# Redesigning a Minibinder against a Streptococcal Bacteriocin Immunity Protein

The target is a bacteriocin immunity protein from *Streptococcus*, one of a family that protects bacteria from antimicrobial peptides. The binder is a 79-residue minibinder.

Target sequence: MFRNSKKSKLFIQKINELLSDSELKLSKALKFQLLEAMELCEKGSKISYLSYKIYPWVLEELALNRIQSDKLKMFKRYLEQERWKYYFGSALGMAFTSIR

Starting binder sequence: DPEVDPEEAARVVARQLGFLARVNPALADEVRRALAGAPSTERDFVIVFPPKAAQARTEEERDGVLYEFDRSHQELFDP

The target surface of interest is helical. It is rich in aromatic residues (Y49, Y52, Y55, W84, Y86, Y87, F88), with P56, L59 and L64 adding greasy surface. Charge is mixed in among them: K53, K76, R77 and R83 are basic, E60 and E80 acidic. A partner could therefore use both nonpolar contact and charge pairing.

Structures and binding effects alike were computed, not measured, and any of them could be mistaken. The starting binder had no reliably predicted placement on the target, so its residues could not be assigned contacts. It served as the first template.

## 1. A54N + F69M

A54 sat in helix 3 and F69 in helix 4 of the binder. The edits made a small nonpolar residue polar and replaced an aromatic ring with a flexible, sulfur-containing chain. Neither old residue had a dependable contact. By the model's reckoning, the A54N + F69M variant was a weaker binder than the template, which stayed unchanged. The mutant had no trustworthy placement either, so contacts could not explain the result.

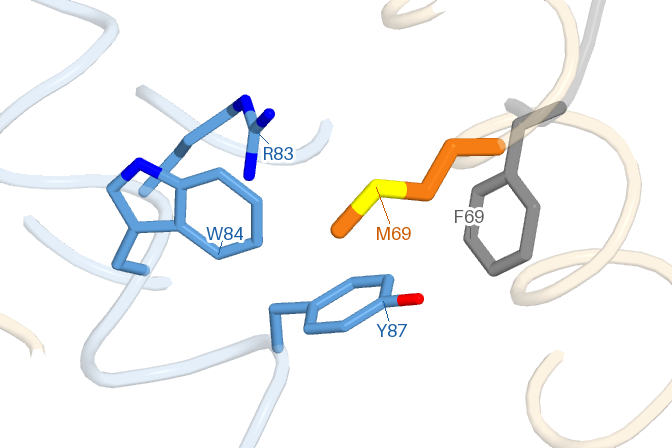
Close-up of F69M, with the old side chain in gray, the new one in orange and target residues R83, W84 and Y87 in blue. Here and below, any dashes link polar atoms that lie close in one sampled model; the text follows the consensus of the predictions, so the two can differ.

## 2. R43A + P50E

Both positions lay in helix 3. R43A removed a positive charge, and P50E replaced a rigid proline with an acid. The old residues had no assignable partners. Evaluated R43A + P50E. This binder was predicted to bind about as strongly as the template, which was kept. With the placement still uncertain, nothing showed whether the edits were neutral or offset each other.

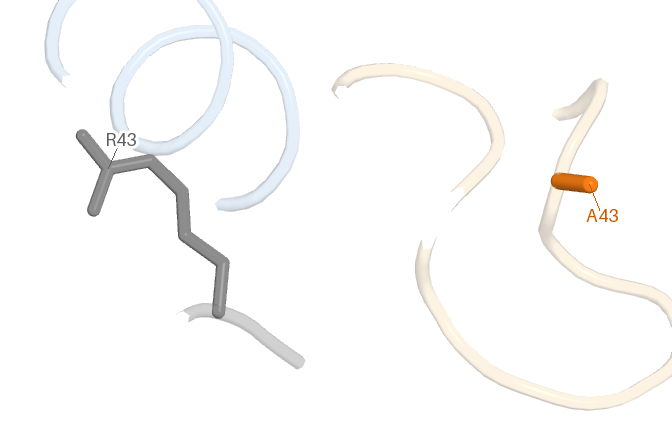
Close-up of R43A, with the old binder laid onto the new pose and no target residue close enough to be drawn.

## 3. P50E + Y67R

P50E returned, now with Y67R in helix 4, which exchanged an aromatic side chain for a long, positively charged one. Neither original contact was known. Against the template, the P50E + Y67R variant was expected to lose on affinity, and it was set aside. The new contacts were equally unclear. Since P50E had tied in its earlier pairing, loss of the tyrosine ring was a possible cause, though not an isolated one.

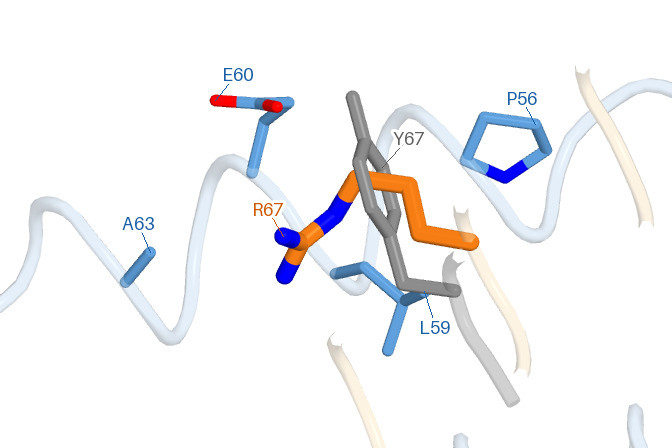
Close-up of Y67R, with target residues P56, L59, E60 and A63.

## 4. Y67R + F69M

These two helix 4 edits removed two aromatic rings from nearby positions. The template still offered no dependable contacts for either. By the model's reckoning, the Y67R + F69M variant was the weaker binder, and the template stood. No reliable contacts appeared. Reduced aromatic surface may have contributed, but the pair could not be separated.

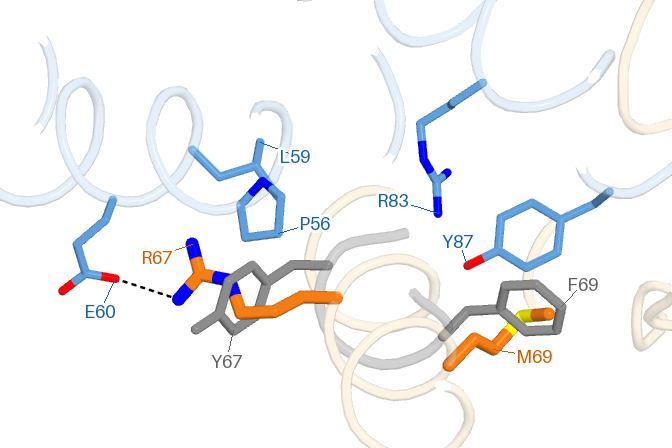
Close-up of Y67R and F69M, with target residues P56, L59, E60, R83 and Y87.

## 5. Y67I + F77W

Y67I kept a nonpolar side chain but gave up the ring and hydroxyl. F77W enlarged an aromatic residue near the end of helix 4. The partners of both old residues were unresolved. Evaluated Y67I + F77W. This binder was predicted to bind more weakly than the template, which was retained. The new partners were unresolved too. Isoleucine's lack of tyrosine's polar, aromatic character was one possible reason.

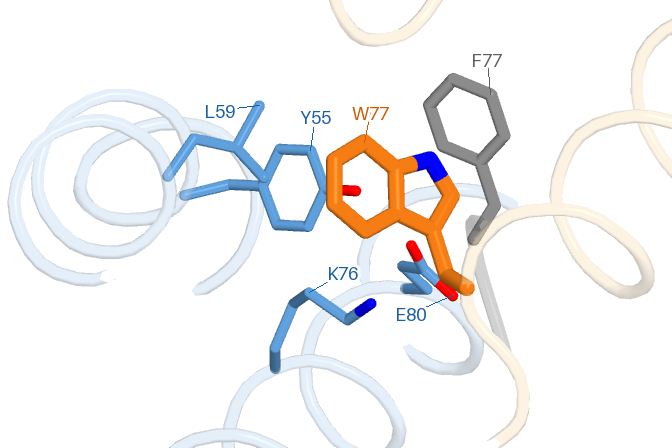
Close-up of F77W, with the old binder laid onto the new pose and target residues Y55, L59, K76 and E80.

## 6. P50W + D70I

P50W put a large aromatic residue in helix 3, while D70I replaced an acid in helix 4 with a nonpolar side chain. Neither old residue had a known contact. Against the template, the P50W + D70I variant was expected to lose on affinity, so neither edit was carried forward. The mutant's contacts were not dependable. Losing a negative charge opposite a surface with several basic residues may have hurt.

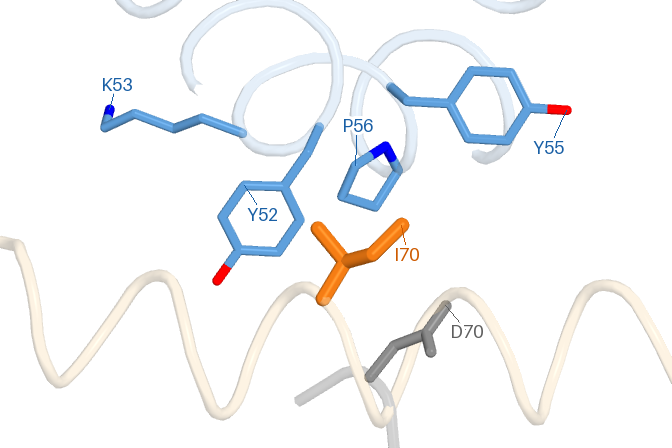
Close-up of D70I, with the old binder laid onto the new pose and target residues Y52, K53, Y55 and P56.

## 7. L20M + F49W

L20M exchanged one nonpolar helix 1 residue for another, and F49W enlarged an aromatic residue in helix 3. Nothing dependable was known of what either had touched. By the model's reckoning, the L20M + F49W variant was about as good a binder as the template, which was kept. M20 had no lasting contact with the target, and W49 only grazed target E80. So slight an engagement fitted the small effect.

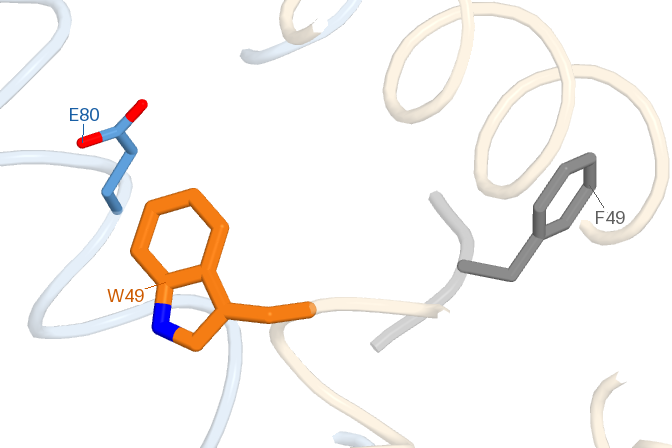
Close-up of F49W, with the old binder laid onto the new pose and target residue E80.

## 8. L17K + N24E + F77I

L17K put a positive charge in helix 1, N24E a negative one in a loop, and F77I removed an aromatic ring from helix 4. None of the three old residues had an established partner. Evaluated L17K + N24E + F77I. This binder was predicted to bind more weakly than the template, which remained in place. No new contact could be trusted. Charging a formerly nonpolar position, as L17K did, was one plausible cost among three.

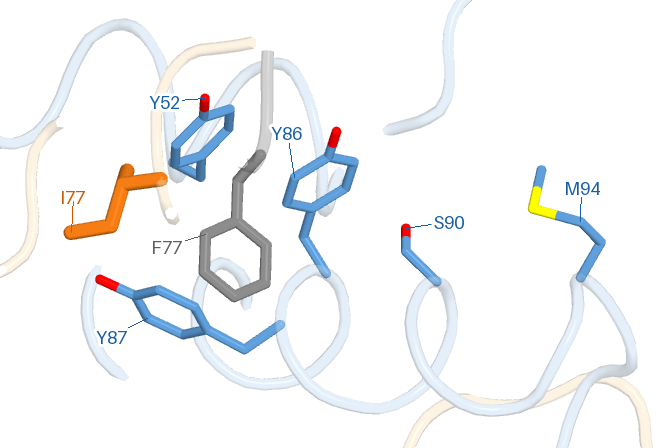
Close-up of F77I, with target residues Y52, Y86, Y87, S90 and M94.

## 9. R43H + D63H + D70L

R43H changed a basic residue in helix 3. D63H and D70L both removed acids from helix 4. The old contacts remained undefined. Against the template, the R43H + D63H + D70L variant was expected to lose on affinity, and its edits were dropped. The new contacts were undefined as well. Two missing negative charges may have suited the target's basic residues poorly.

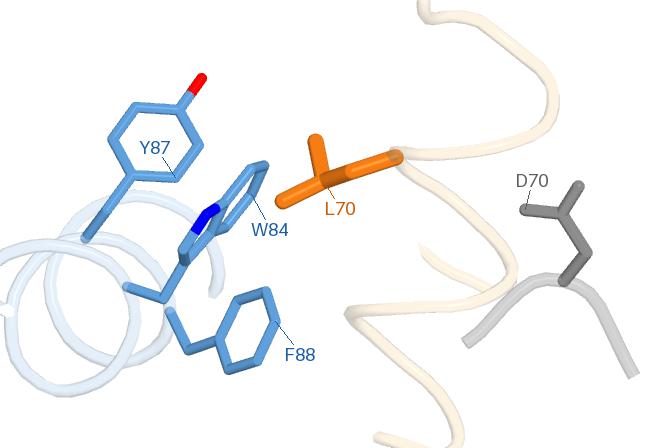
Close-up of D70L, with the old binder laid onto the new pose and target residues W84, Y87 and F88.

## 10. A9L + A38G

A9L enlarged a nonpolar side chain in helix 1, and A38G removed the only side-chain carbon from a loop residue. Neither alanine had a known target contact. By the model's reckoning, the A9L + A38G variant was a weaker binder than the template, which went forward unchanged. With no dependable contacts afterward, the cause stayed open.

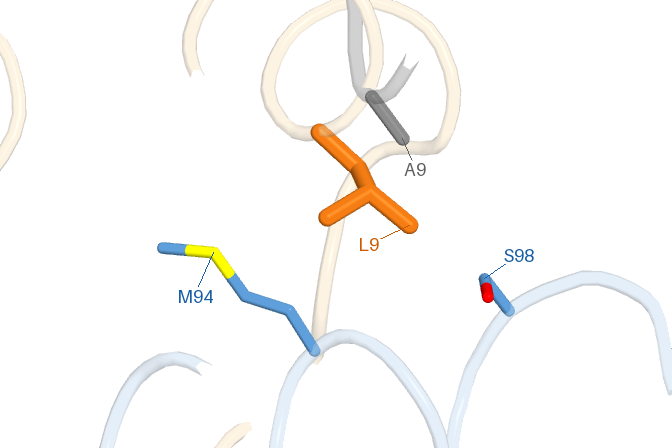
Close-up of A9L, with the old binder laid onto the new pose and target residues M94 and S98.

## 11. I47A + P50E

I47A trimmed a nonpolar helix 3 residue, and P50E appeared again. Neither original residue had a reliable partner. Evaluated I47A + P50E. This binder was predicted to bind far more strongly than the template, and both edits were carried forward. E50 now lay against target A95 and F96 and hydrogen-bonded to S98, while A47 had no lasting contact. A polar acid could make that bond where proline's side chain could not. Still, P50E had not produced such a gain in other company, so the credit belonged to the pair.

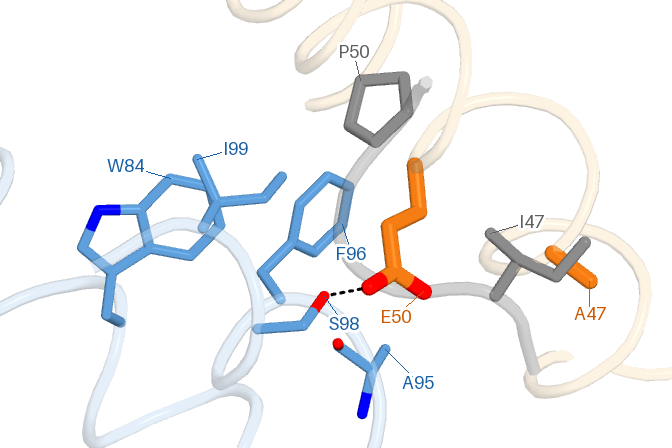
Close-up of P50E and I47A, with target residues W84, A95, F96, S98 and I99.

## 12. V65I + F69M

In the new template, helix 4 residue V65 had no lasting target contact, while F69 rested against Y87 and F96. V65I added a little bulk, and F69M exchanged the ring for a flexible chain. Against the template, the V65I + F69M variant was expected to win on affinity, and it became the next template. M69 met W84 and Y87, V46 gained contact with Y87, and E50 now reached W84 and F88. I65 remained without a lasting contact. Methionine's flexible, nonpolar chain plausibly suited the aromatic surface, but the two edits were not separated.

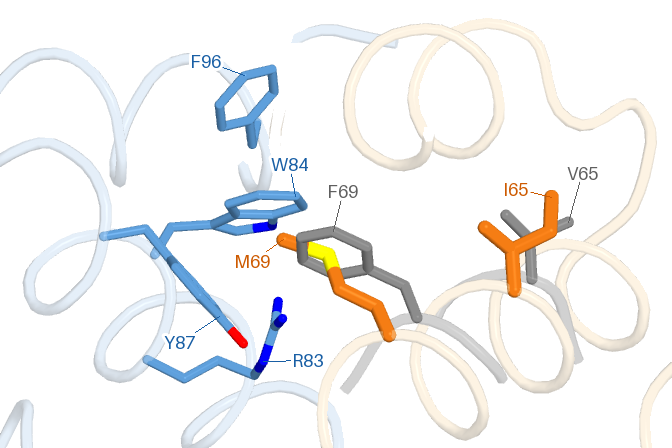
Close-up of F69M and V65I, with target residues R83, W84, Y87 and F96.

## 13. A54F + D63E + D78E

A54 had no steady partner. D63 touched L59 and K76 and formed a salt bridge with K76. D78, in the C-terminal loop, contacted and hydrogen-bonded to Y49 and formed a salt bridge with K53. The edits put a ring at 54 and lengthened both acids. By the model's reckoning, the A54F + D63E + D78E variant was a far weaker binder than the template, which was retained. The reliable placement disappeared. Because the acids kept their charge, size was a likelier issue than charge, but no single edit could be blamed.

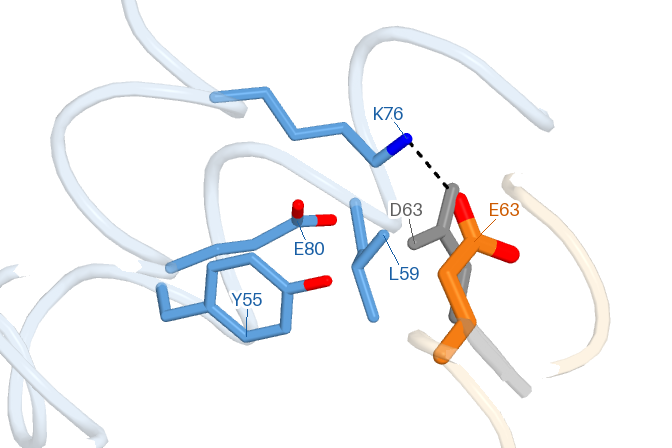
Close-up of D63E, with target residues Y55, L59, K76 and E80.

## 14. Q74R + P79F

Q74 lay against Y52 and K53, and both its backbone and its side chain hydrogen-bonded to Y52. P79 had no lasting contact. Q74R introduced a positive charge, and P79F an aromatic ring. Evaluated Q74R + P79F. This binder was predicted to bind far more weakly than the template, which stayed. The binder shifted. R74 kept its backbone bond and contact with Y52, and its side chain bonded to the backbone of K53. D70 gained contact with Y52, but D78 lost its bond to Y49 and F19 its contact with A63. Placing arginine near the like-charged K53 may have been unfavorable.

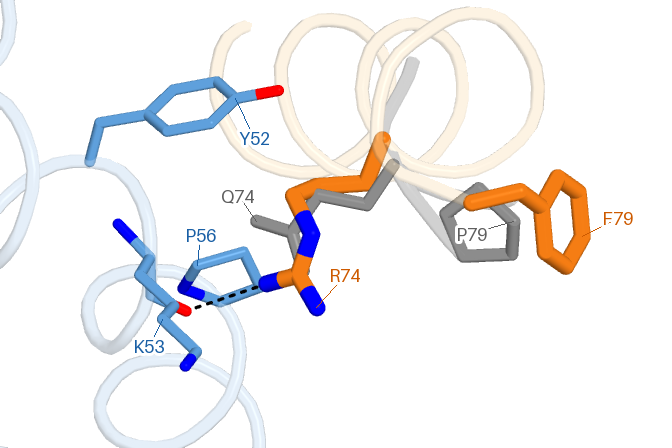
Close-up of Q74R and P79F, with target residues Y52, K53 and P56.

## 15. D63W + D78W + P79D

D63 still paired with K76 and touched L59, D78 still engaged Y49 and K53, and P79 was still without a steady partner. The edits replaced both acids with tryptophan and moved a negative charge to position 79. Against the template, the D63W + D78W + P79D variant was expected to lose heavily on affinity, and the template was unchanged. No dependable placement survived. Uncharged tryptophan could not replace the salt bridges to K76 and K53, a probable part of the loss.

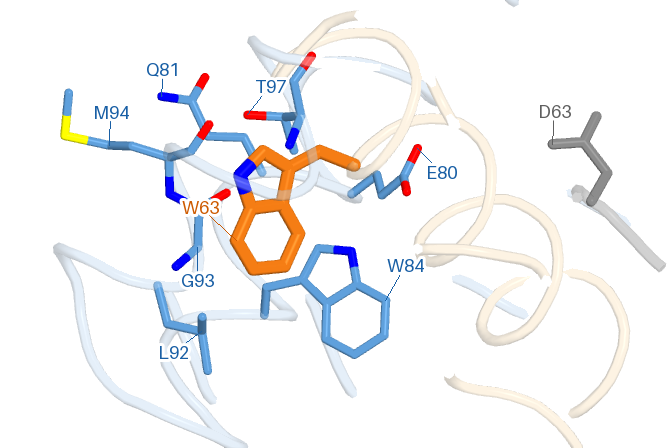
Close-up of D63W, with the variant laid onto the earlier design's pose and target residues E80, Q81, W84, L92, G93, M94 and T97.

## 16. M69Q + D78E

M69 touched W84 and Y87, and D78 engaged Y49 and K53. M69Q made the first side chain polar, while D78E lengthened the second and kept its charge. By the model's reckoning, the M69Q + D78E variant was about as good a binder as the template, which was kept. Q69 held Y87 but lost W84. E78 held Y49 but lost the salt bridge to K53, and E50 no longer touched F88. The surviving contacts with both tyrosines may have softened these losses.

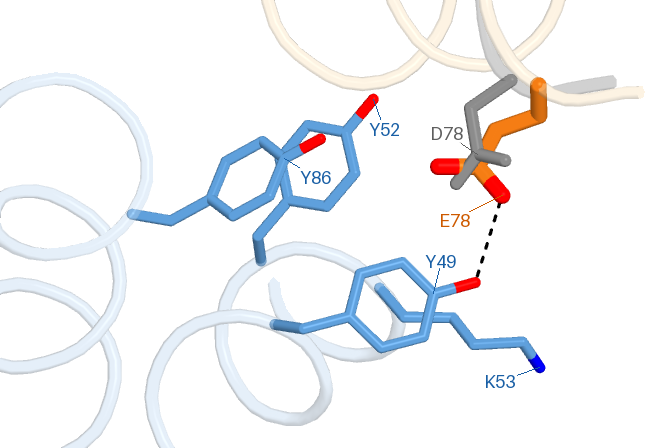
Close-up of D78E, with target residues Y49, Y52, K53 and Y86.

## 17. E50Q + D70N

E50 touched W84 and F88. D70 formed a salt bridge with R83, hydrogen-bonded to Y87, and contacted P56, R83 and Y87. Both edits turned an acid into its neutral amide. Evaluated E50Q + D70N. This binder was predicted to bind far more weakly than the template, which went forward. Its position shifted. Q50 kept only W84. N70 bonded to R83 and the backbone of Y52, and touched Y52 and P56. F45 gained Y87, but F19 lost A63, R71 lost P56, and D63 came close to the like-charged E80. Loss of the charge pairing with R83 was a likely contributor.

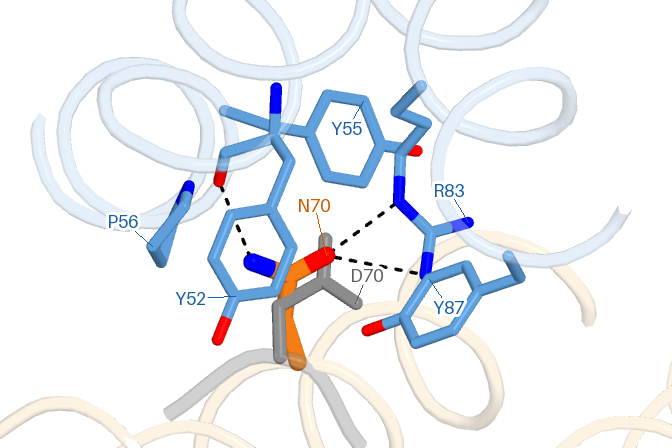
Close-up of D70N, with target residues Y52, Y55, P56, R83 and Y87.

## 18. E50F + H73G

E50 again faced W84 and F88. H73 hydrogen-bonded to Y52 and touched Y52 and Y87. E50F replaced the acid with a ring, and H73G removed an entire side chain. Against the template, the E50F + H73G variant was expected to lose heavily on affinity, and the template stood. The binder shifted again. F50 still met W84 and F88, but G73 kept only a backbone hydrogen bond to Y52. F45 gained Y87, L66 gained R83, and Q74 bonded to the backbone of K53, while F19 lost A63. Missing histidine contacts were a plausible cause, though the edits were not separated.

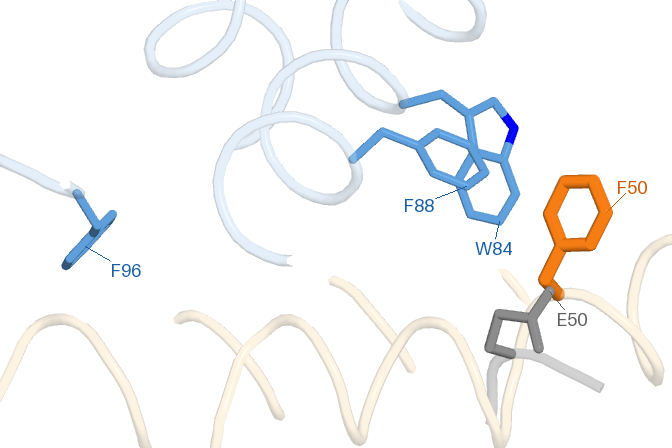
Close-up of E50F, with target residues W84, F88 and F96.

## 19. A38G + R43A + A54N

Loop residue A38 and helix 3 residues R43 and A54 all lacked a lasting target contact. The edits removed a methyl group, removed a charge, and added a polar side chain. By the model's reckoning, the A38G + R43A + A54N variant was a stronger binder than the template, and all three edits were adopted. None of the new residues gained a lasting contact, so the interface did not explain the improvement.

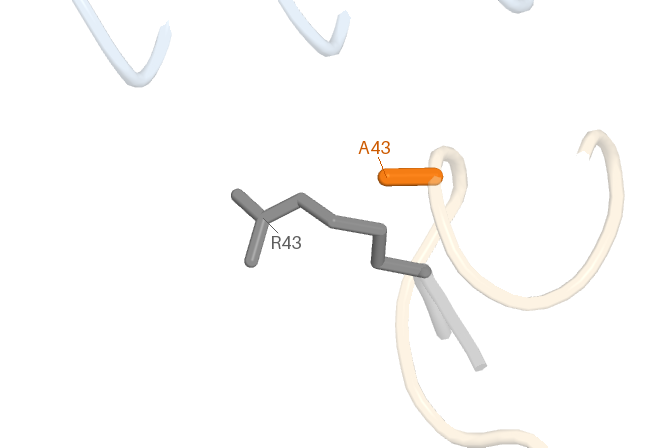
Close-up of R43A, with no target residue close enough to be drawn.

## The final design

Mutant 19 was the best design overall, predicted to bind far more strongly than the starting binder. It carried seven edits: A38G, R43A, I47A, P50E, A54N, V65I and F69M. Its modeled placement was confident.

Final binder sequence: DPEVDPEEAARVVARQLGFLARVNPALADEVRRALAGGPSTEADFVAVFEPKANQARTEEERDGILYEMDRSHQELFDP

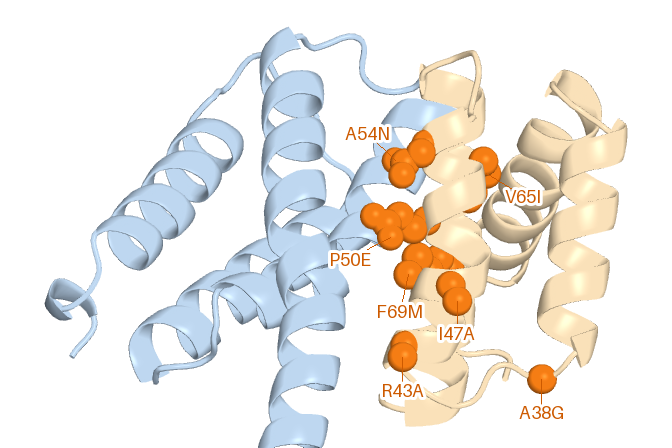
The whole final complex, with the target in pale blue, the binder in pale orange and the side chains that differ from the start shown as orange spheres.

## What this target wants from a binder

The predictions favored a helix 4 that combines acids with aromatic and nonpolar side chains. D63 paired with K76, and D70 with R83. Every replacement tried at either position appeared in a losing mutant, always with other edits, so keeping aspartate at both is sensible but not proven essential. In the loop, D78 engaged Y49 and K53. Glutamate there was tolerated in one pairing but not in a triple mutant, whereas tryptophan appeared only in a loss.

Position 67 favored tyrosine, which met P56, L59 and E60. Arginine and isoleucine both accompanied weaker predictions. H73 and Q74 served the tyrosine-rich surface around Y52, and the single change tried at each came with a large loss. At 69, methionine suited W84 and Y87, although glutamine tied in company with D78E.

In helix 3, E50 belonged to the best designs, while tryptophan, glutamine and phenylalanine there all occurred in losing combinations. Its benefit seemed to depend on its surroundings, since P50E without I47A did not help. V46, against Y87 and F88, and L66, against Y55, E80 and W84, supplied nonpolar contact. E59 paired with K76 and R77, R62 with E80, and R71 with E60. These five positions were never varied, so their importance is inferred from contacts alone.

The predictions advise against stripping acids that face basic target residues, adding positive charge near K53, or removing side chains that meet the tyrosines. Positions without target contact still deserve attention: the last gain came from three of them, for reasons the interface did not reveal.